A phenylalanine sits in a loop of our target, a DUF1499 domain-containing protein, with an isoleucine beside it and an arginine on either side of the pair. This greasy patch with charged edges faces a 63-residue minibinder built from three helices.

The target sequence: MAGTNESSRALQRLAPCPSSPNCVSTLSTSDRHRIEPYRYRGSLDEARRRLKEVIVAQRGARIVKEDEIYLHVEFTSRIFRFVDDVEFLFDDETKTIHFRSASRTGYSDFGVNRNRMEEIRRLLNGKR

The starting binder: QELTEEERLKIFRKIFFRILIKRLKEKYGLVFTVKTPEQFGMLYRFAEGLDPELVEEIDDEKK

The predicted pose of the binder on its target:
């Protein structure tokens, strides 16, 4: 079993963004959807723990599925019941967290998905 | 007992948007005329993108 094949299959767990602008993905090459992945140091388990701590502190966040390298979070707004799906995929060989953040409904999110992922990035980096 | 959860959400939503529209005008000079549910949804997303702290502040108010 080749490690490259396993990494490629794992990354396929993140679906491509649709044409609508309410999606960002670290695997996208399109300027509209592209976003930089997160980087981490240390063990996969510690990186996953820190990410989960940041996520559960966020308003409306609910972890709905997880495994050793994957995390699926729903962010639900109280007022309109918009649901944004955020999926994280850890690549421990490169110490990288790939992710996709997308709204289930609507066309434009006015940057909400991108802003959320940048805020999570800031919180993961902490006060250096 | 008195109001269902859905009825309470409708009332809260109405109050929320009244305050939001007022504050967007006061803080940013933006004026909105919204009538349909789709337009309210777009306004909400717009406000989340523009000033998420304002949205959270209104959401947390007990009025």
């Amino acid at each position: 079993m080749a490690g490259t094949n396993e990494s490629s299959r794992a990354l396929q767990r993140l679906a491509p963004c649709p044409s609508s602008p309410n999606c960002v993905s670290t695997l996208s090459t399109s300027d509209r959807h592209r976003i930089e992945p997160y980087r981490y140091r240390g063990s996969l388990d510690e990186a996953r723990r820190r990410l989960k701590e940041v996520i559960v502190a966020q308003r409306g966040a609910r972890i709905v599925k997880e495994d050793e390298i994957y995390l699926h979070v729903e962010f639900t707004s109280r007022i309109f019941r918009f649901v944004d799906d955020v999926e994280f995929l850890f690549d421990d060989e490169t110490k990288t967290i790939h992710f996709r953040s997308a709204s289930r409904t609507g066309y434009s999110d006015f940057g909400v998905n991108r802003n959320r992922m940048e805020e999570i990035r800031r919180l993961l980096n902490g006060k250096r | 007992q008195e109001l269902t959860e859905e009825e309470r959400l409708k009332i809260f939503r109405k109050i929320f948007f009244r305050i939001l529209i007022k504050r967007l005008k006061e803080k940013y000079g933006l004026v909105f005329t919204v009538k349909t549910p789709e337009q309210f949804g777009m306004l909400y997303r717009f406000a989340e993108g523009l000033d998420p702290e304002l949205v959270e502040e209104i959401d947390d108010e007990k009025k």

That phenylalanine is the target's F80, and its neighbor is I79. In the starting design, the binder's first helix lies against this pair. Its second helix reaches across to the target's F82, D84 and F110, while its third presents acidic side chains to the target's R59 and R78.

Every structure and binding change here is a computer prediction, with nothing measured. Each mutant is built on the best design so far, the incumbent, and judged against it.

## Mutant 1: F17M

F17M, in the first helix, is predicted to boost binding. The binder's phenylalanine rested against both I79 and F80 of the target, whereas methionine keeps only F80. Nearby contacts shift too: the binder's L9 reaches target I79 and its F16 reaches F80, while its F12 leaves R78 and I79 and its Y44 leaves I79.

A flexible hydrophobic chain may let the helix settle around the loop more comfortably than a rigid ring does. This mutant becomes the incumbent.

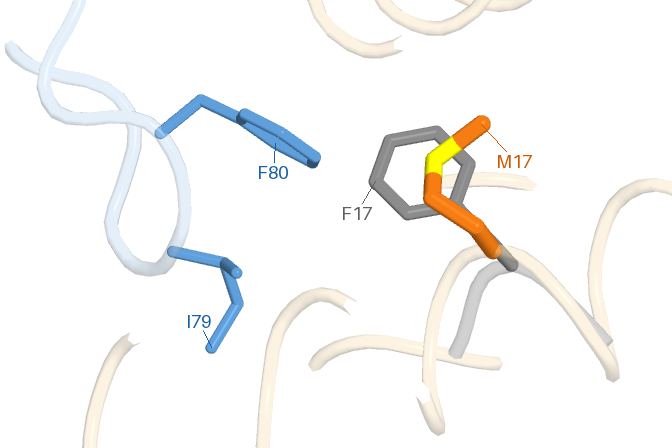
F17M beside target I79 and F80, with the old side chain in gray, the new one in orange and target residues in blue. Here and below, any dashes link polar atoms that lie close in one sampled model; the text counts only contacts that most of the models share.

## Mutant 2: R13E+R45Q

With R13E+R45Q, predicted binding is far weaker, and the binder can no longer be placed reliably on the target. In the incumbent, R13 on the first helix hydrogen-bonds to the backbone of target I79 and leans on I79 and F80. R45, on the second helix, lies against target F82 and F110, forms a salt bridge with D84 and hydrogen-bonds to S103.

Glutamate cannot donate R13's hydrogen bond, and glutamine lacks R45's charge and reach. Either loss could matter, and neither swap is kept.

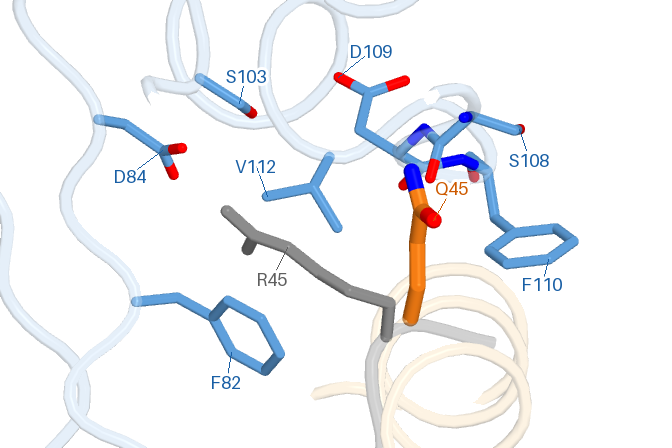
R45Q laid onto the incumbent's pose, among target residues including F82, D84, S103 and F110.

## Mutant 3: E48D

Shortening a second-helix acid with E48D is expected to hurt. Glutamate only grazed the target's S77 and V112, while aspartate sits more firmly against V112. Elsewhere, the binder's F12, F16 and Y44 gain contact with target I79, but its L9 loses I79, its F16 loses F80 and its E56 stops resting on R59.

Holding a charge against a hydrophobic valine may be costly, though the wider rearrangement could also be responsible. E48 stays.

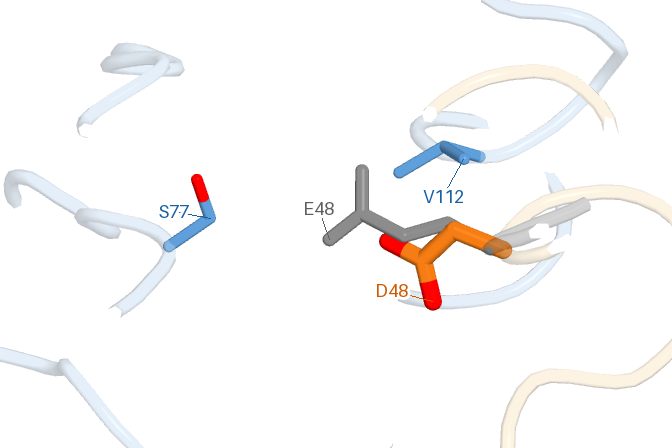
E48D next to target S77 and V112.

## Mutant 4: E5K+G49N

The E5K+G49N mutant is expected to be a much weaker binder, and no dependable bound arrangement emerges. The binder's E5, early in the first helix, had no lasting contact with the target. Its G49, in the second helix, skimmed the target's F110, V112 and N115.

Glycine allows a very close approach, so asparagine may simply not fit. The charge reversal at position 5 cannot be ruled out, however, and both swaps are dropped.

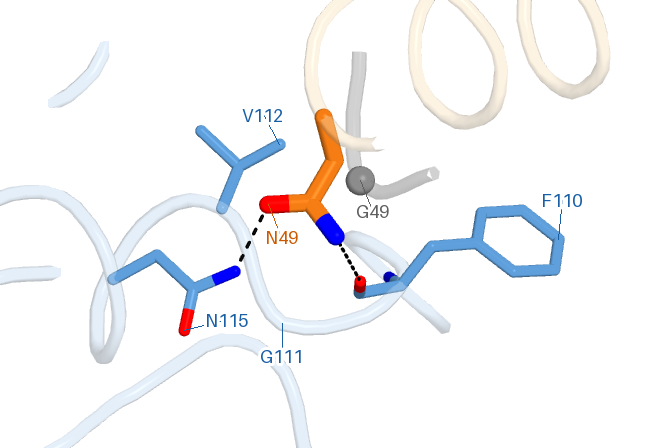
G49N facing target F110, G111, V112 and N115.

## Mutant 5: G49A+D60E

G49A+D60E is predicted to diminish binding. The new alanine meets the target's F110, but on the third helix, the longer acid at position 60 loses the salt bridge to target R59. The binder's L9 and F16 also let go of target I79 and F80, respectively, and its D59 loses a backbone hydrogen bond with R78.

Each swap adds just one carbon. The methyl group may nudge the binder outward, or the glutamate may put its charge in an unhelpful place. The incumbent stands.

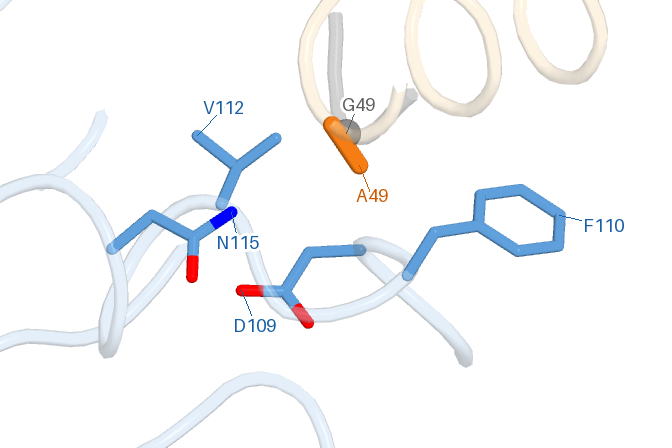
G49A near target D109, F110, V112 and N115.

## Mutant 6: M42F+R45I

Making the second helix more hydrophobic with M42F+R45I is predicted to be severely damaging, and leaves the binder's position uncertain. Its M42 had only brushed target F110, whereas its R45 combined packing against F82 and F110 with polar bonds to D84 and S103.

A short, branched isoleucine cannot make those bonds, which is a plausible cause. The added ring at position 42 might also crowd the interface. Neither swap carries forward.

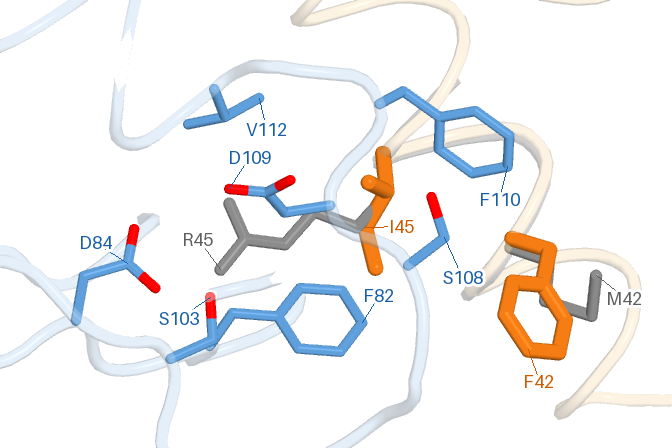
M42F+R45I laid onto the incumbent's pose, with target residues including F82, D84, S103 and F110.

## Mutant 7: F46S+G49A

Predicted binding is much weaker for F46S+G49A, with no trustworthy complex to inspect. Both binder positions face the target's F110 in the incumbent, F46 in firm contact and G49 in light contact.

Serine removes an aromatic partner for that ring, while alanine adds bulk nearby. Since the other mutant containing G49A suffers less, the loss of F46 probably contributes, although no mutant tests it alone. The incumbent is unchanged.

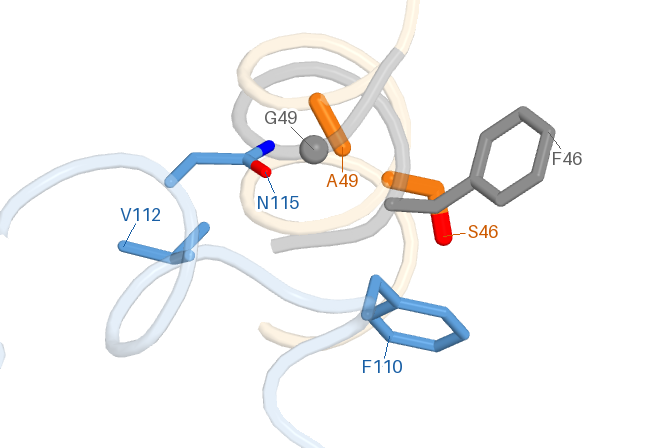
F46S+G49A opposite target F110, V112 and N115.

## Mutant 8: E48I+D60W

E48I+D60W is expected to hurt badly, and the prediction does not settle on a placement. The binder's E48 sat at the fringe of target S77 and V112, and its D60 formed a salt bridge with target R59.

Two acids become hydrophobic residues here. Tryptophan gives up the charge pairing and needs much more room, making it a reasonable suspect, but isoleucine may share the blame. Both swaps are discarded.

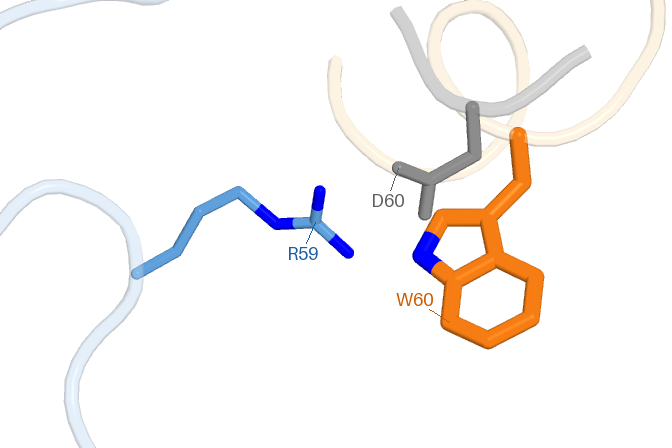
D60W beside target R59.

## Mutant 9: F46R+G49D

F46R+G49D is predicted to diminish binding sharply. There is no reliable bound structure, so the old contacts are our only guide: the binder's F46 rested on target F110, with its G49 just within reach of F110, V112 and N115.

The swaps bring charged groups to a largely hydrophobic patch, where shedding water is likely to be expensive. Aspartate also takes up space that glycine left free. The incumbent keeps F46 and G49.

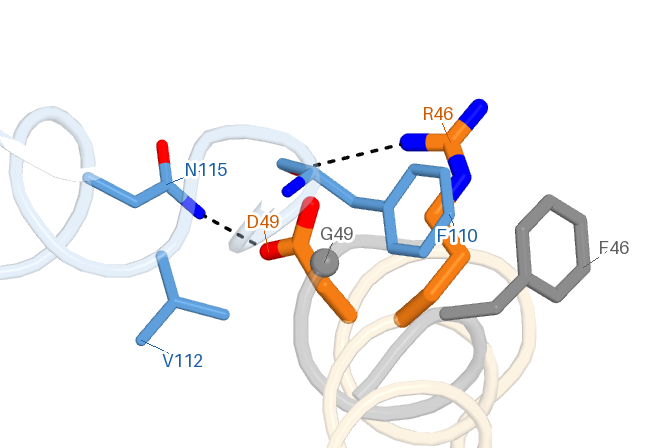
F46R+G49D with target F110, V112 and N115.

## Mutant 10: F40A+D59E

Predicted binding is stronger with F40A+D59E. On the second helix, alanine still touches target F80 despite its smaller size. On the third, the binder's D59 offered only a backbone hydrogen bond with target R78. Glutamate keeps that bond, forms a salt bridge with the target's R59 and lies along R78 and I79. The binder's F16 also moves from target F80 to I79.

Glutamate's extra reach is an appealing explanation, but removing a bulky ring may help too. The pair goes forward as the new incumbent.

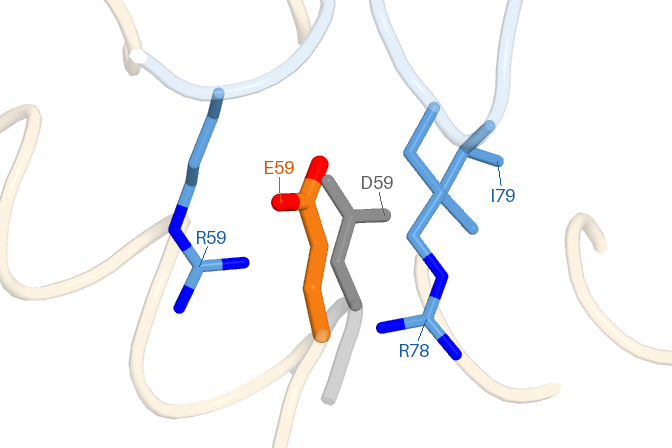
The binder's D59E among target R59, R78 and I79.

## Mutant 11: A40S

A40S is predicted to be tolerated, with binding about the same. Serine touches the target's F80 just as alanine did, and its hydroxyl picks up no hydrogen bond across the interface.

This position seems comfortable with a small side chain, whether nonpolar or mildly polar. With no clear gain, the incumbent retains A40.

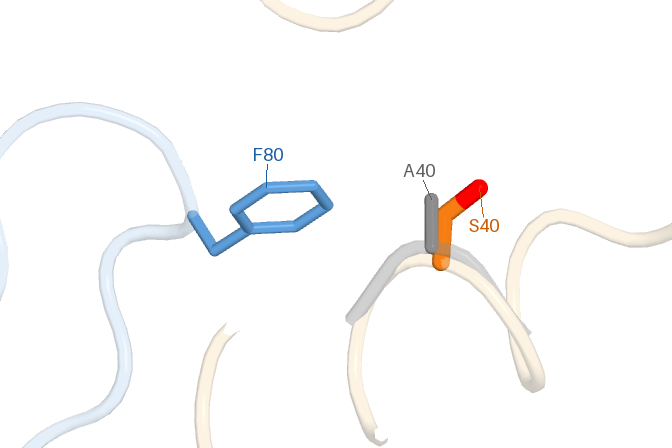
A40S against target F80.

## Mutant 12: E56N+E59K

Changing the third helix with E56N+E59K is expected to give a far weaker binder, one with no convincing position on the target. The binder's E56 and E59 both formed salt bridges with target R59, and E59 also engaged R78 and I79.

One negative charge is now erased and the other reversed. Lysine would face the target's arginines, so repulsion is a likely part of the problem. Both acids stay in the incumbent.

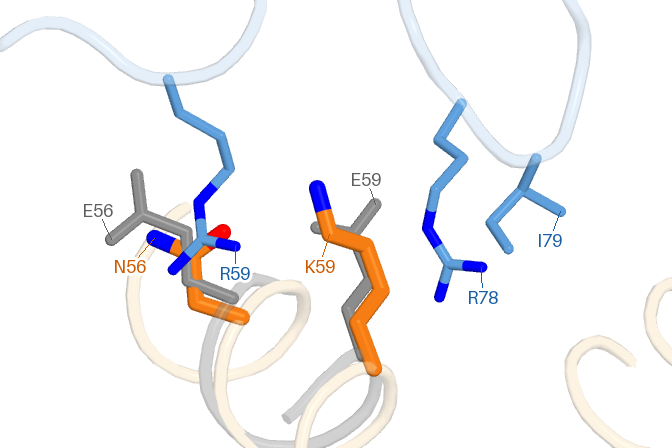
E56N+E59K near target R59, R78 and I79.

## Mutant 13: Y44F+R45K

The conservative pair Y44F+R45K is predicted to be damaging. At binder position 44, phenylalanine preserves tyrosine's contacts with target S77, F80 and F82. At position 45, lysine still lies against target F82 and F110, but it loses V112, the D84 salt bridge and the S103 hydrogen bond, bonding to the backbone of T105 instead.

New contacts from the binder's F16 to target F80 and its E48 to V112 do not make up the difference. The pattern suggests that arginine's broad, forked tip matters beyond its charge, though the missing tyrosine hydroxyl could contribute. Neither swap is adopted.

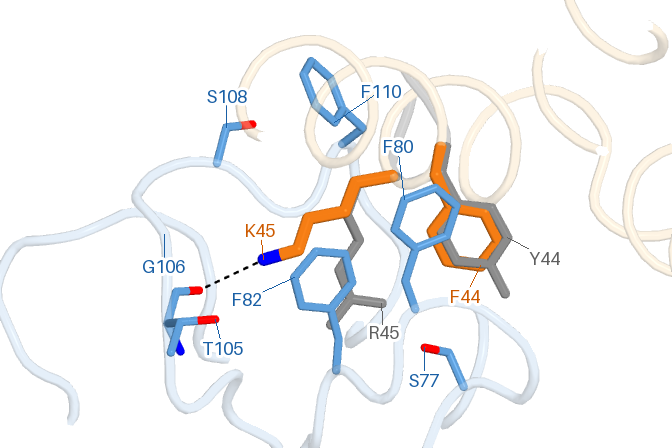
Y44F+R45K among target residues including S77, F80, F82, T105 and F110.

## Mutant 14: E48Q

E48Q leaves predicted binding essentially unchanged. Like the glutamate it replaces, glutamine makes only glancing contact with the target's S77 and V112.

Compare this with E48D, which keeps the charge, shortens the chain and is expected to hurt. Although the two are built on different incumbents, they suggest that length matters more than charge here. E48 is retained.

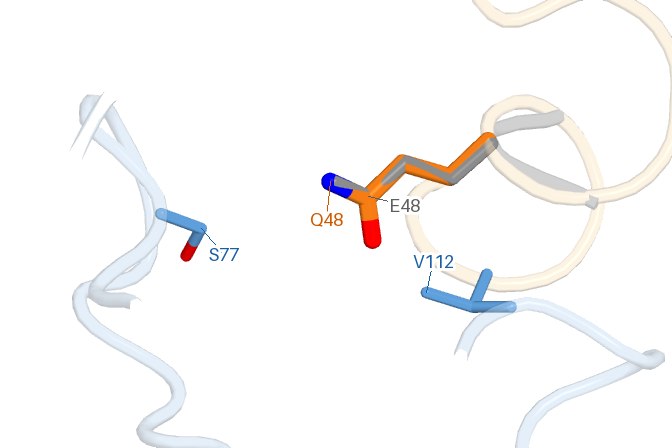
E48Q alongside target S77 and V112.

## Mutant 15: D60K

On its own, D60K makes predicted binding weaker. The binder's aspartate formed salt bridges with target R59 and R78. Lysine loses them and puts its positive charge close to R59.

Because nothing else is swapped, this is the cleanest sign that the target's arginine-rich edge prefers an acid at binder position 60. The incumbent keeps its aspartate.

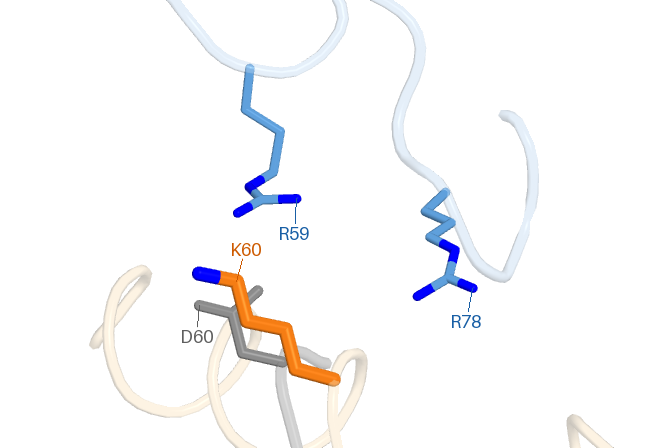
D60K facing target R59 and R78.

## Mutant 16: F12L+K62V

F12L+K62V is predicted to be advantageous. Neither F12 in the binder's first helix nor K62 near its C-terminus had a persistent target contact, and each replacement just brushes target I79. The binder's F16 also gains contact with target F80, and its E48 with V112.

Modest aliphatic side chains may fit better around the hydrophobic loop, but such light contacts do not fully explain the gain or show which swap supplies it. Both join the incumbent.

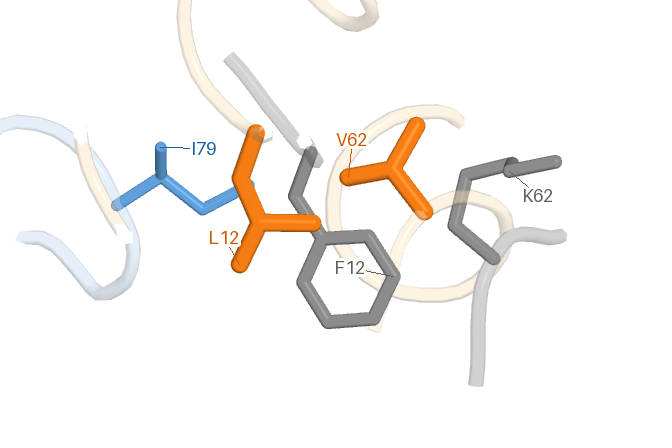
F12L+K62V around target I79.

## Mutant 17: M17V+E59W

M17V+E59W is expected to hurt a great deal. Yet valine still touches the target's F80, and tryptophan lies against R78 and I79, as glutamate does in this incumbent. The changes appear elsewhere. The binder's L9 loses target I79 and R81 and its E48 loses V112, while its Y44 gains I79 and its E56 forms a salt bridge with R78.

These contacts do not readily account for so large a drop. Valine's shorter reach and poorer fit in helices may play a part, as may replacing an acid near arginines with a bulky ring. The incumbent holds.

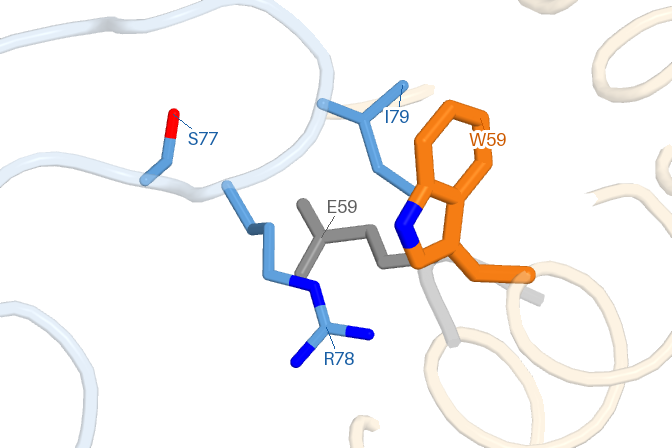
E59W against target S77, R78 and I79.

## Mutant 18: E56V

E56V is expected to make little difference to binding. Valine gives up glutamate's salt bridge with the target's R59 but remains in contact with that residue.

Packing may be enough at this third-helix position, perhaps because the binder's E59 and D60 still supply negative charge nearby. A salt bridge in a model is not necessarily an important one. The swap is not carried forward.

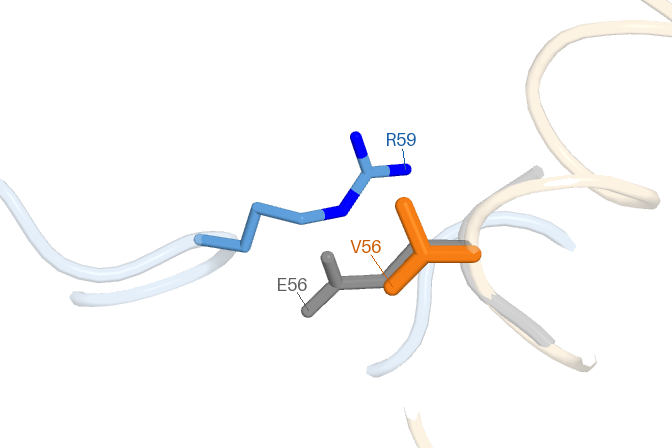
E56V next to target R59.

## What this target wants

The best design overall is mutant 16, which carries F12L+F17M+F40A+D59E+K62V relative to the start. Its predicted binding is far stronger than the starting binder's, and its interface is modelled with confidence.

The final sequence: QELTEEERLKILRKIFMRILIKRLKEKYGLVFTVKTPEQAGMLYRFAEGLDPELVEEIEDEVK

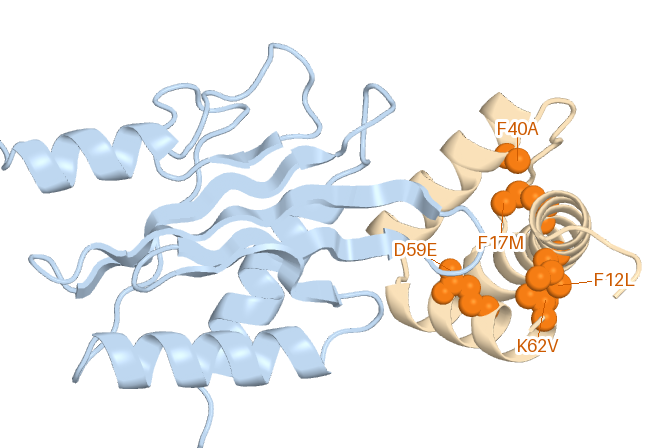
The whole final complex, with the target in pale blue, the binder in pale orange and side chains that differ from the start as orange spheres.

The predictions favor a hydrophobic cradle for the target's I79 and F80, formed by the binder's L9, F16, M17, A40 and Y44, with its R13 hydrogen-bonding to the loop's backbone. Bigger is not always better here. Methionine is preferred to phenylalanine at position 17, alanine or serine suffices at 40, and leucine at 12 with valine at 62 suits the rim.

On the second helix, they favor arginine at 45, which can lie against target F82 and F110 while reaching D84 and S103, along with phenylalanine at 46 and glycine at 49 opposite F110. Every mutant that alters one of these three has weaker predicted binding, although each also carries a second swap. Position 48 accepts glutamate or glutamine more readily than the shorter aspartate.

On the third helix, they favor glutamate at 59 and aspartate at 60, facing the target's R78 and R59, while position 56 can do without its charge. The changes to avoid, on these predictions, are positive charges or bulky rings opposite those arginines, polar replacements at binder positions 46 and 49, and substitutes for the binder's R45, even one as similar as lysine.